Q: A phenylalanine at the very end of the target chain marks a site made mostly of strands. The target is a DUF4279 domain-containing protein from Pseudomonadaceae: MTSTVLVRLIVDTDSEKDMPATEVAAAVSRDFYHPEILDELIREVFNSALEKRYVAQISGLKKLKPEVGVSIRSDEGIRPSFHLSWETLCLISEAGAELDFDPYVF

The starting nanobody, numbered sequentially rather than by an antibody scheme, is: QVQLQESGGGLVQAGGSLRLSCAVSGITLRNYRVYWYRQAPGKQRELVAIIFIGDYTEYADSAKGRFTISRDNTKNTVYLQMDNLKPEDTAVYYCNAKRRRADYWGQGTQVTVSS

Here is the predicted structure of the unmutated complex.
Amino acid sequence: MTSTVLVRLIVDTDSEKDMPATEVAAAVSRDFYHPEILDELIREVFNSALEKRYVAQISGLKKLKPEVGVSIRSDEGIRPSFHLSWETLCLISEAGAELDFDPYVF
Amino acid sequence: QVQLQESGGGLVQAGGSLRLSCAVSGITLRNYRVYWYRQAPGKQRELVAIIFIGDYTEYADSAKGRFTISRDNTKNTVYLQMDNLKPEDTAVYYCNAKRRRADYWGQGTQVTVSS
Repeated sequence: MTSTVLVRLIVDTDSEKDMPATEVAAAVSRDFYHPEILDELIREVFNSALEKRYVAQISGLKKLKPEVGVSIRSDEGIRPSFHLSWETLCLISEAGAELDFDPYVF
Repeated sequence: QVQLQESGGGLVQAGGSLRLSCAVSGITLRNYRVYWYRQAPGKQRELVAIIFIGDYTEYADSAKGRFTISRDNTKNTVYLQMDNLKPEDTAVYYCNAKRRRADYWGQGTQVTVSS
């Protein structure tokens, strides 16, 4: 039985106006999952975007239509718990990001 | 109009290979997570492989090492390469594209593996 998690910060950066080009600004993964690690992983992808100079500050992400994608591999018969701290919710809000949660089961 | 069209199924001997294609129109494929599911008669539909935005991949244990999901964004197409096929791989295979509230399905392609 294997639980894994992938967190991505996804942005629309293409100037081609007909269909925006989606880009992964940052991604992190772990070969294990506990709900408490989500705060760390989400902070990590936002910090990575700052380090890569996608934006000068988190609020600058708003114009890129950001999405935090959380994909969790679940073992059959086990439902993963999900929890975000107040601080993480504030960070997502400051970024103007949507949150997409995808717990998939093989 | 969004359309997902699977192809490449057929009859193959055990140990053989097939490459399934999911050709997509009406959306830009690189912006979507794409799943391959399969369903054998009398069984529940099961997830086989995923390619995420950013081209990360995951596989069911039954497929790992034998199947490879990939995409070609210039052809707006996702592939499932299936090697060392076994009779238990016999099923209708479906592609599914998801992003945010969007959830699009193809009609499926039959794969039959004879012993």

What are the comparisons based on?

A: Structures and outcomes alike come from computation, not from experiment. Each mutant is compared with the parent, the best design so far.

Q: In the binder's CDR2, E58 forms a salt bridge with target R73 and lies against target Y104 and F106. What does E58I do?

A: It ranks worse. Isoleucine keeps only the F106 contact, and losing the charge pair probably contributes.

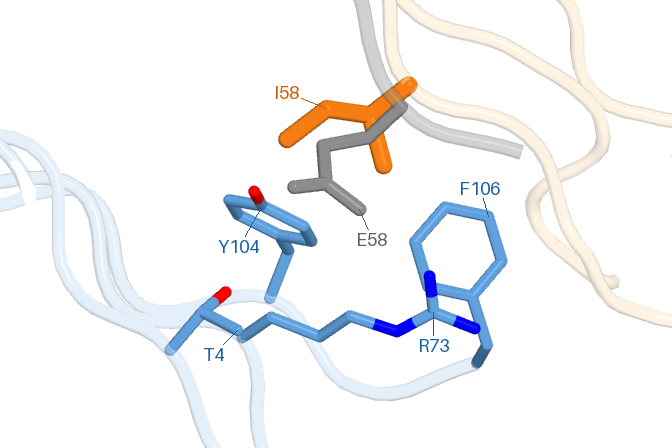
E58I, old side chain gray and new orange, with target T4, R73, Y104 and F106 in blue. These views use one predicted model apiece and draw its polar contacts as dashes; only those that persist from model to model count as bonds in the text.

Q: CDR1's N31 hydrogen-bonds to target T22 and the backbone of P20 and T22. What about N31Q?

A: The ranking hardly moves, so the parent stays. Glutamine holds T22 without the backbone bonds, suggesting those are dispensable.

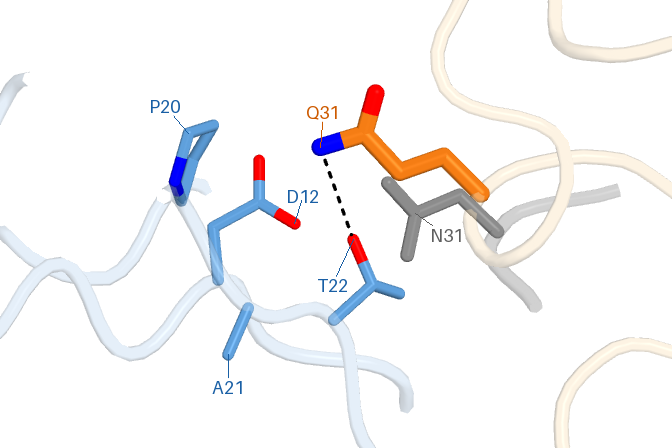
N31Q with target D12, P20, A21 and T22.

Q: Binder R33 pairs with target D100 and D102, close to the similarly charged R8. Binder I53 touches target I10 and bonds to R8 through its backbone. How do R33N and I53Y fare together?

A: They rank worse. N33 hydrogen-bonds to R8, and Y53 adds target V24 and E67. These gains may not repay the lost salt bridges, or tyrosine may fit poorly.

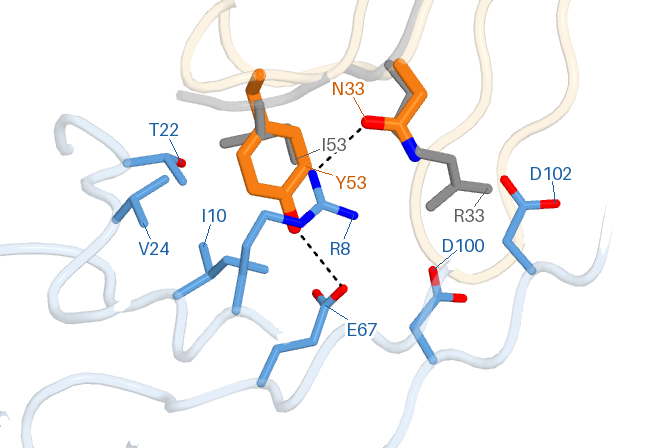
R33N and I53Y with target R8, I10, V24, E67, D100 and D102.

Q: Binder Y35 hydrogen-bonds to target D102. Does Y35F matter?

A: It ranks about level and is not kept. Phenylalanine only grazes D102, so the hydroxyl seems to add little.

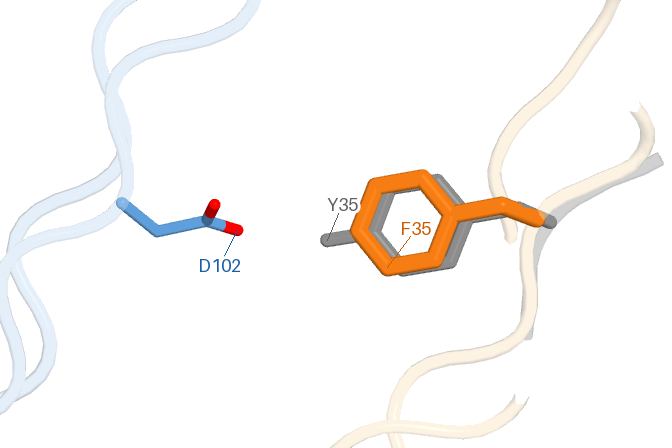
Y35F beside target D102.

Q: Binder I50 rests against target Y104 and F106, and binder Y56 against target L6 and A27. What if I50T and Y56N accompany Y35I, at the D102 contact?

A: This mutant ranks worse. Positions 35 and 50 lose steady contact, and N56 retains only L6. The smaller side chains probably leave hydrophobic surface uncovered.

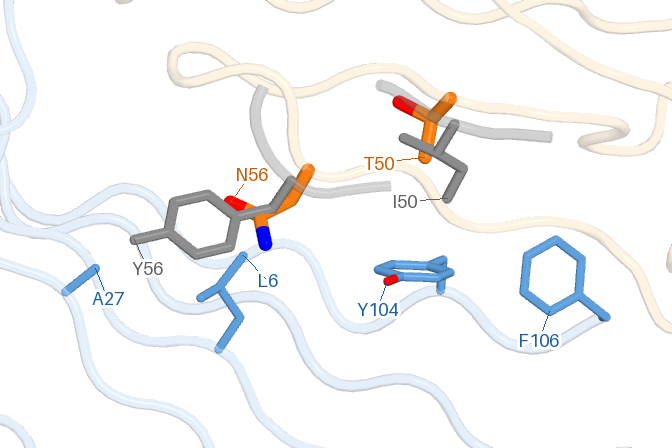
I50T and Y56N with target L6, A27, Y104 and F106.

Q: CDR3's R100 pairs with target E67 and E98 and bonds to the target's K65 backbone. What about R100G with E58D, which shortens the acid facing target R73?

A: The pair ranks better and becomes the parent. D58 keeps the salt bridge and aromatic contacts, adding a hydrogen bond to target Y104. The G100 backbone bonds to target D100, while binder I53 loses its bond to R8. Either substitution could be responsible, through a snugger acid or a more flexible loop.

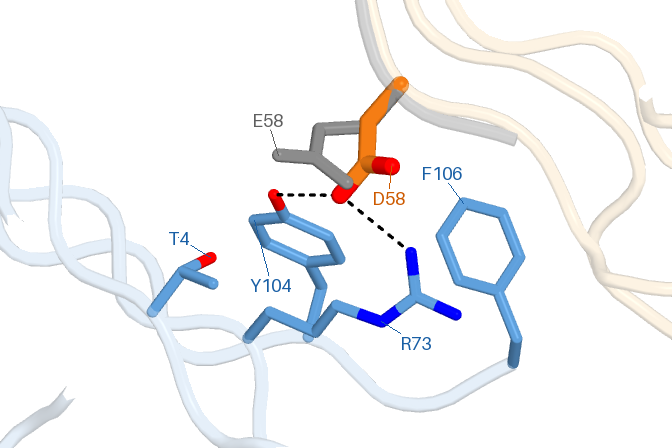
E58D with target T4, R73, Y104 and F106.

Q: Binder R99 forms a salt bridge with target E67. What happens with R99P plus D58F, replacing that new aspartate?

A: They rank far worse, and no reliable binding arrangement emerges. Lost charge pairs or a loop constrained by proline could be the cause.

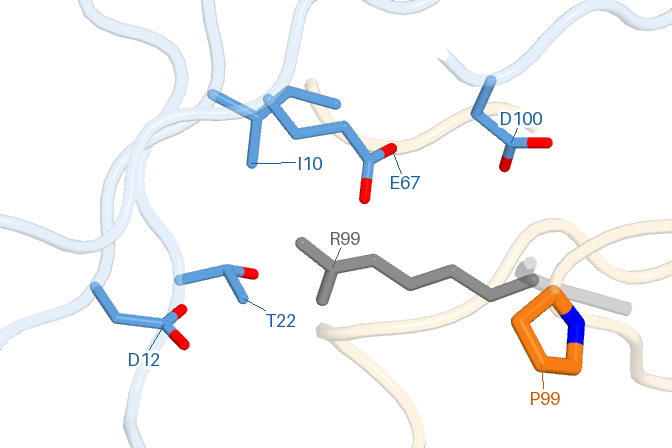
R99P laid onto the parent's pose, near target D12, T22 and E67.

Q: Binder G54 just brushes target V24, while binder Y35 and G100 bond to target D102 and D100. How about Y35V, G54N and G100N?

A: Together they rank worse. V35 loses contact, N54 meets V24, and N100 adds bonds to target E67 and E98. However, binder I50, F52 and I53 lose target F106, R8 and I10 respectively, so disturbed packing may outweigh the additions.

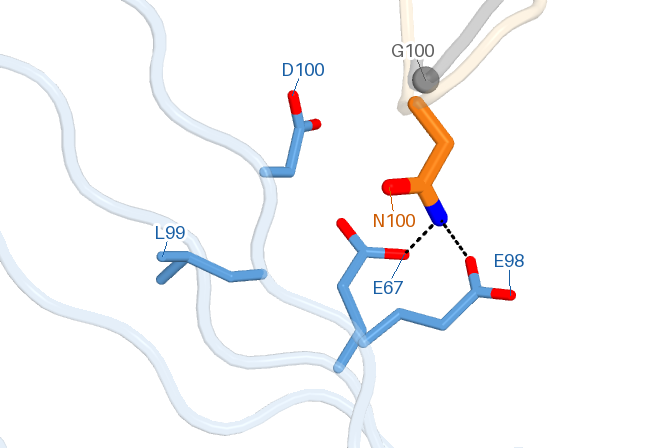
G100N with target E67, E98, L99 and D100.

Q: Binder Y59 bonds to target R73 through its backbone. What does Y59Q change?

A: The rank is much the same, and the parent stands. The bond survives, as expected for a main-chain interaction.

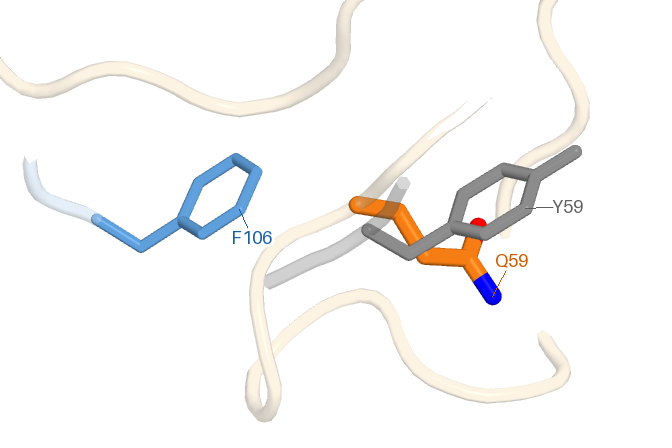
Y59Q near target F106.

Q: And R99K, in the binder's salt bridge to target E67?

A: Lysine ranks worse. The bridge persists, so the contacts don't explain it; arginine's broader charged group may suit the site better.

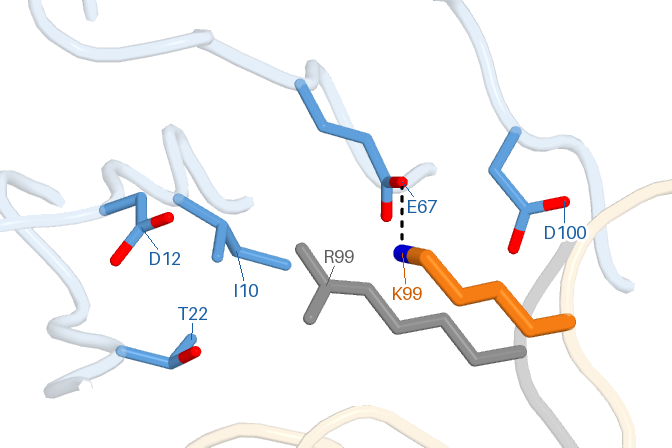
R99K with target I10, D12, T22, E67 and D100.

Q: Binder F52 nestles among target L6, R8, S71 and Y104. Suppose F52K joins D58S and Y59Q, both at contacts with target R73?

A: That ranks far worse, with no trustworthy model of the complex. Y59Q alone is neutral, which points toward lysine beside the positive R8, the missing acid, or both.

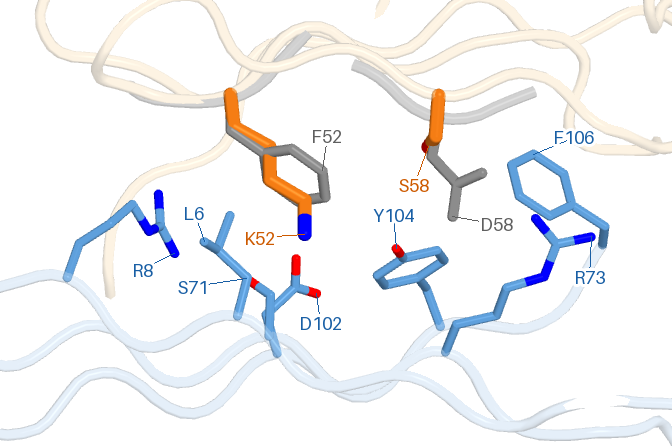
F52K and D58S laid onto the parent's pose, near target L6, R8, R73 and Y104.

Q: What does Y59V do at that backbone link to target R73?

A: It ranks about even and is not carried forward. Valine only skims target R73 and F106, so even the backbone bond appears optional.

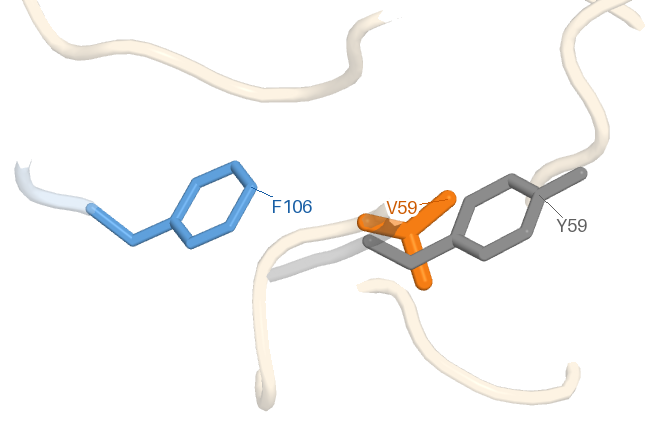
Y59V near target F106.

Q: How do G54Q, beside target V24, and D58T and Y59F, both at target R73, work together?

A: The mutant ranks far worse. Q54 contacts V24, and T58 stays against target Y104 and F106, but the salt bridge and hydrogen bonds from positions 58 and 59 disappear. Since 59 tolerates other changes, the lost aspartate is a likely cause, though Q54 may contribute.

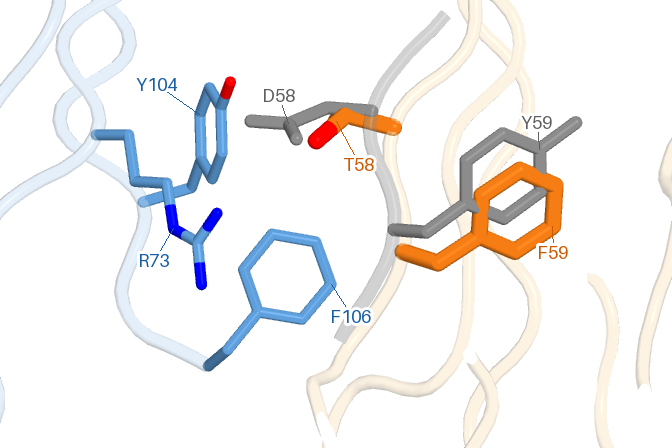
D58T and Y59F with target R73, Y104 and F106.

Q: Binder L29 and T57 make no lasting target contact, while Y56 covers target L6 and A27. What about L29A, Y56F and T57I?

A: This combination ranks better, and all three enter the parent. F56 keeps its neighbours and adds target R8, while A29 and I57 remain out of contact. Dropping the hydroxyl may suit this nonpolar patch, but the other substitutions could help by shaping the loops.

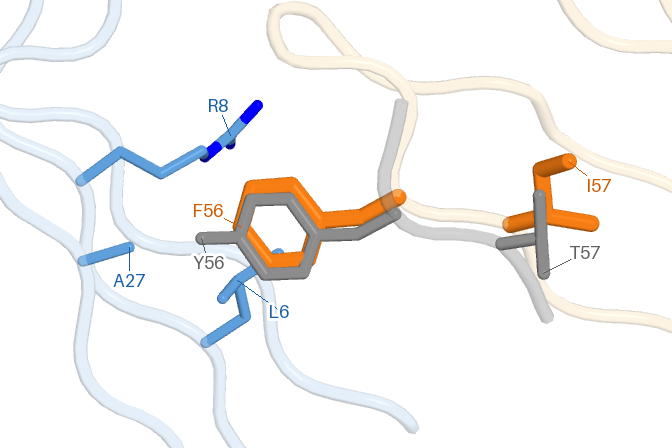
Y56F and T57I with target L6, R8 and A27.

Q: F52Y adds a hydroxyl to the ring among target L6, R8, S71 and Y104. What follows?

A: It ranks far worse. Tyrosine keeps those neighbours and even hydrogen-bonds to Y104, so the contacts offer no explanation. Perhaps the hydroxyl crowds the site or is costly to bury.

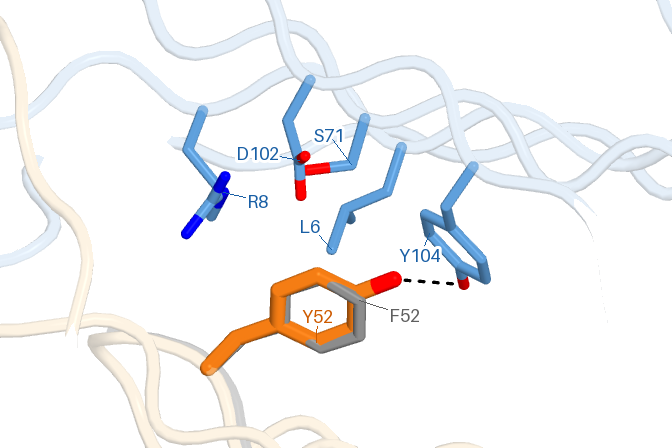
F52Y with target L6, R8, S71, D102 and Y104.

Q: Binder I50 and D58 share target Y104 and F106, with D58 also pairing with R73. How do I50L and D58V fare?

A: Far worse than the parent. L50 loses F106, V58 retains only packing, and binder Y59 loses its bond to R73. This again fits a need for the acid, although leucine's shape may also matter.

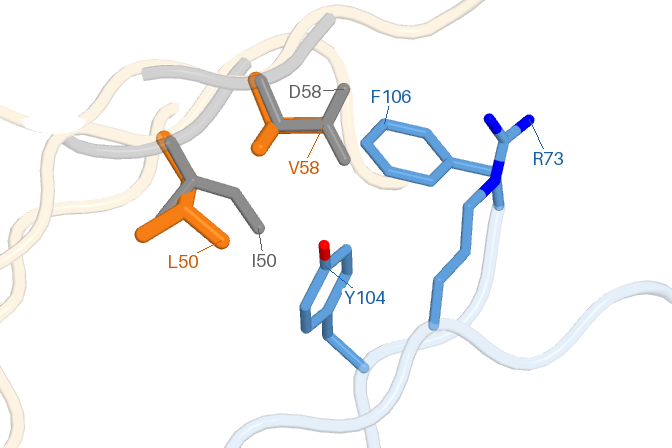
I50L and D58V with target R73, Y104 and F106.

Q: R33D reverses the binder charge that pairs with target D100 and D102. What is the result?

A: It ranks better and is kept. D33 forms a salt bridge with target R8, and binder R99 gains one with target D12. These apparently outweigh both the lost pairs and the nearby negative charge of D102.

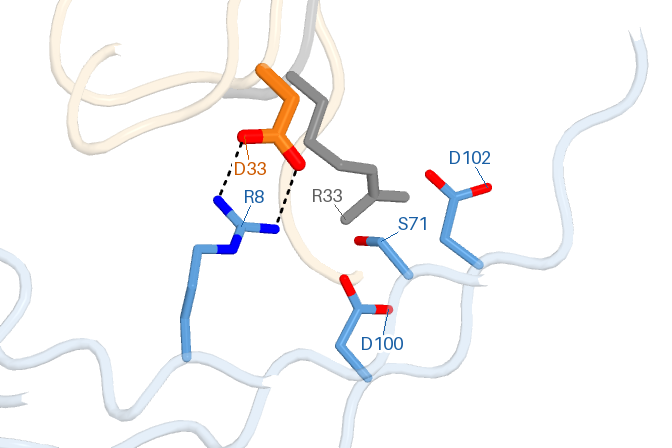
R33D with target R8, S71, D100 and D102.

Q: Which design is best overall?

A: The one carrying L29A, R33D, Y56F, T57I, E58D and R100G. It ranks far better than the start, with a confidently predicted interface: QVQLQESGGGLVQAGGSLRLSCAVSGITARNYDVYWYRQAPGKQRELVAIIFIGDFIDYADSAKGRFTISRDNTKNTVYLQMDNLKPEDTAVYYCNAKRGRADYWGQGTQVTVSS

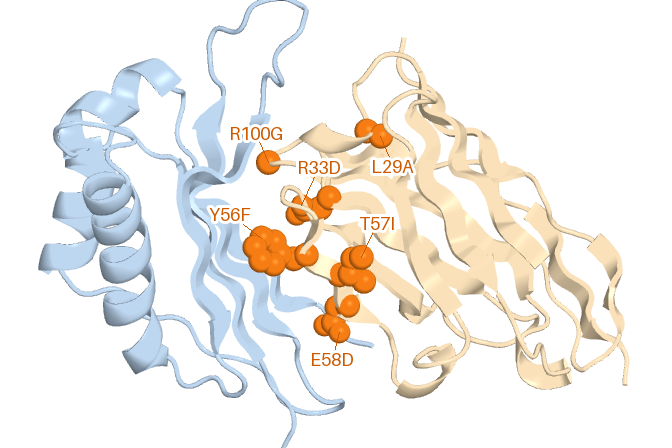
The final complex, target pale blue and binder pale orange, with side chains that differ from the start as orange spheres.

Q: What does this target want from a binder?

A: The predictions favor a hydrophobic centre: binder L47 and I50 against target Y104 and F106, and phenylalanines at 52 and 56 over target L6 and R8. Around it they favor matched charges, with binder D33 facing target R8, binder D58 facing target R73, and binder R99 reaching target D12 and E67. Single substitutions support D33, F52 and R99, whereas the gains with F56, D58 and G100 come only in combinations.

Binder position 59 is tolerant, and conservative changes at 31 and 35 matter little. The predictions disfavor tyrosine at 52, lysine at 99, removing the acid at 58, and shrinking several packing residues at once. An extra hydrogen bond does not by itself mean stronger predicted binding.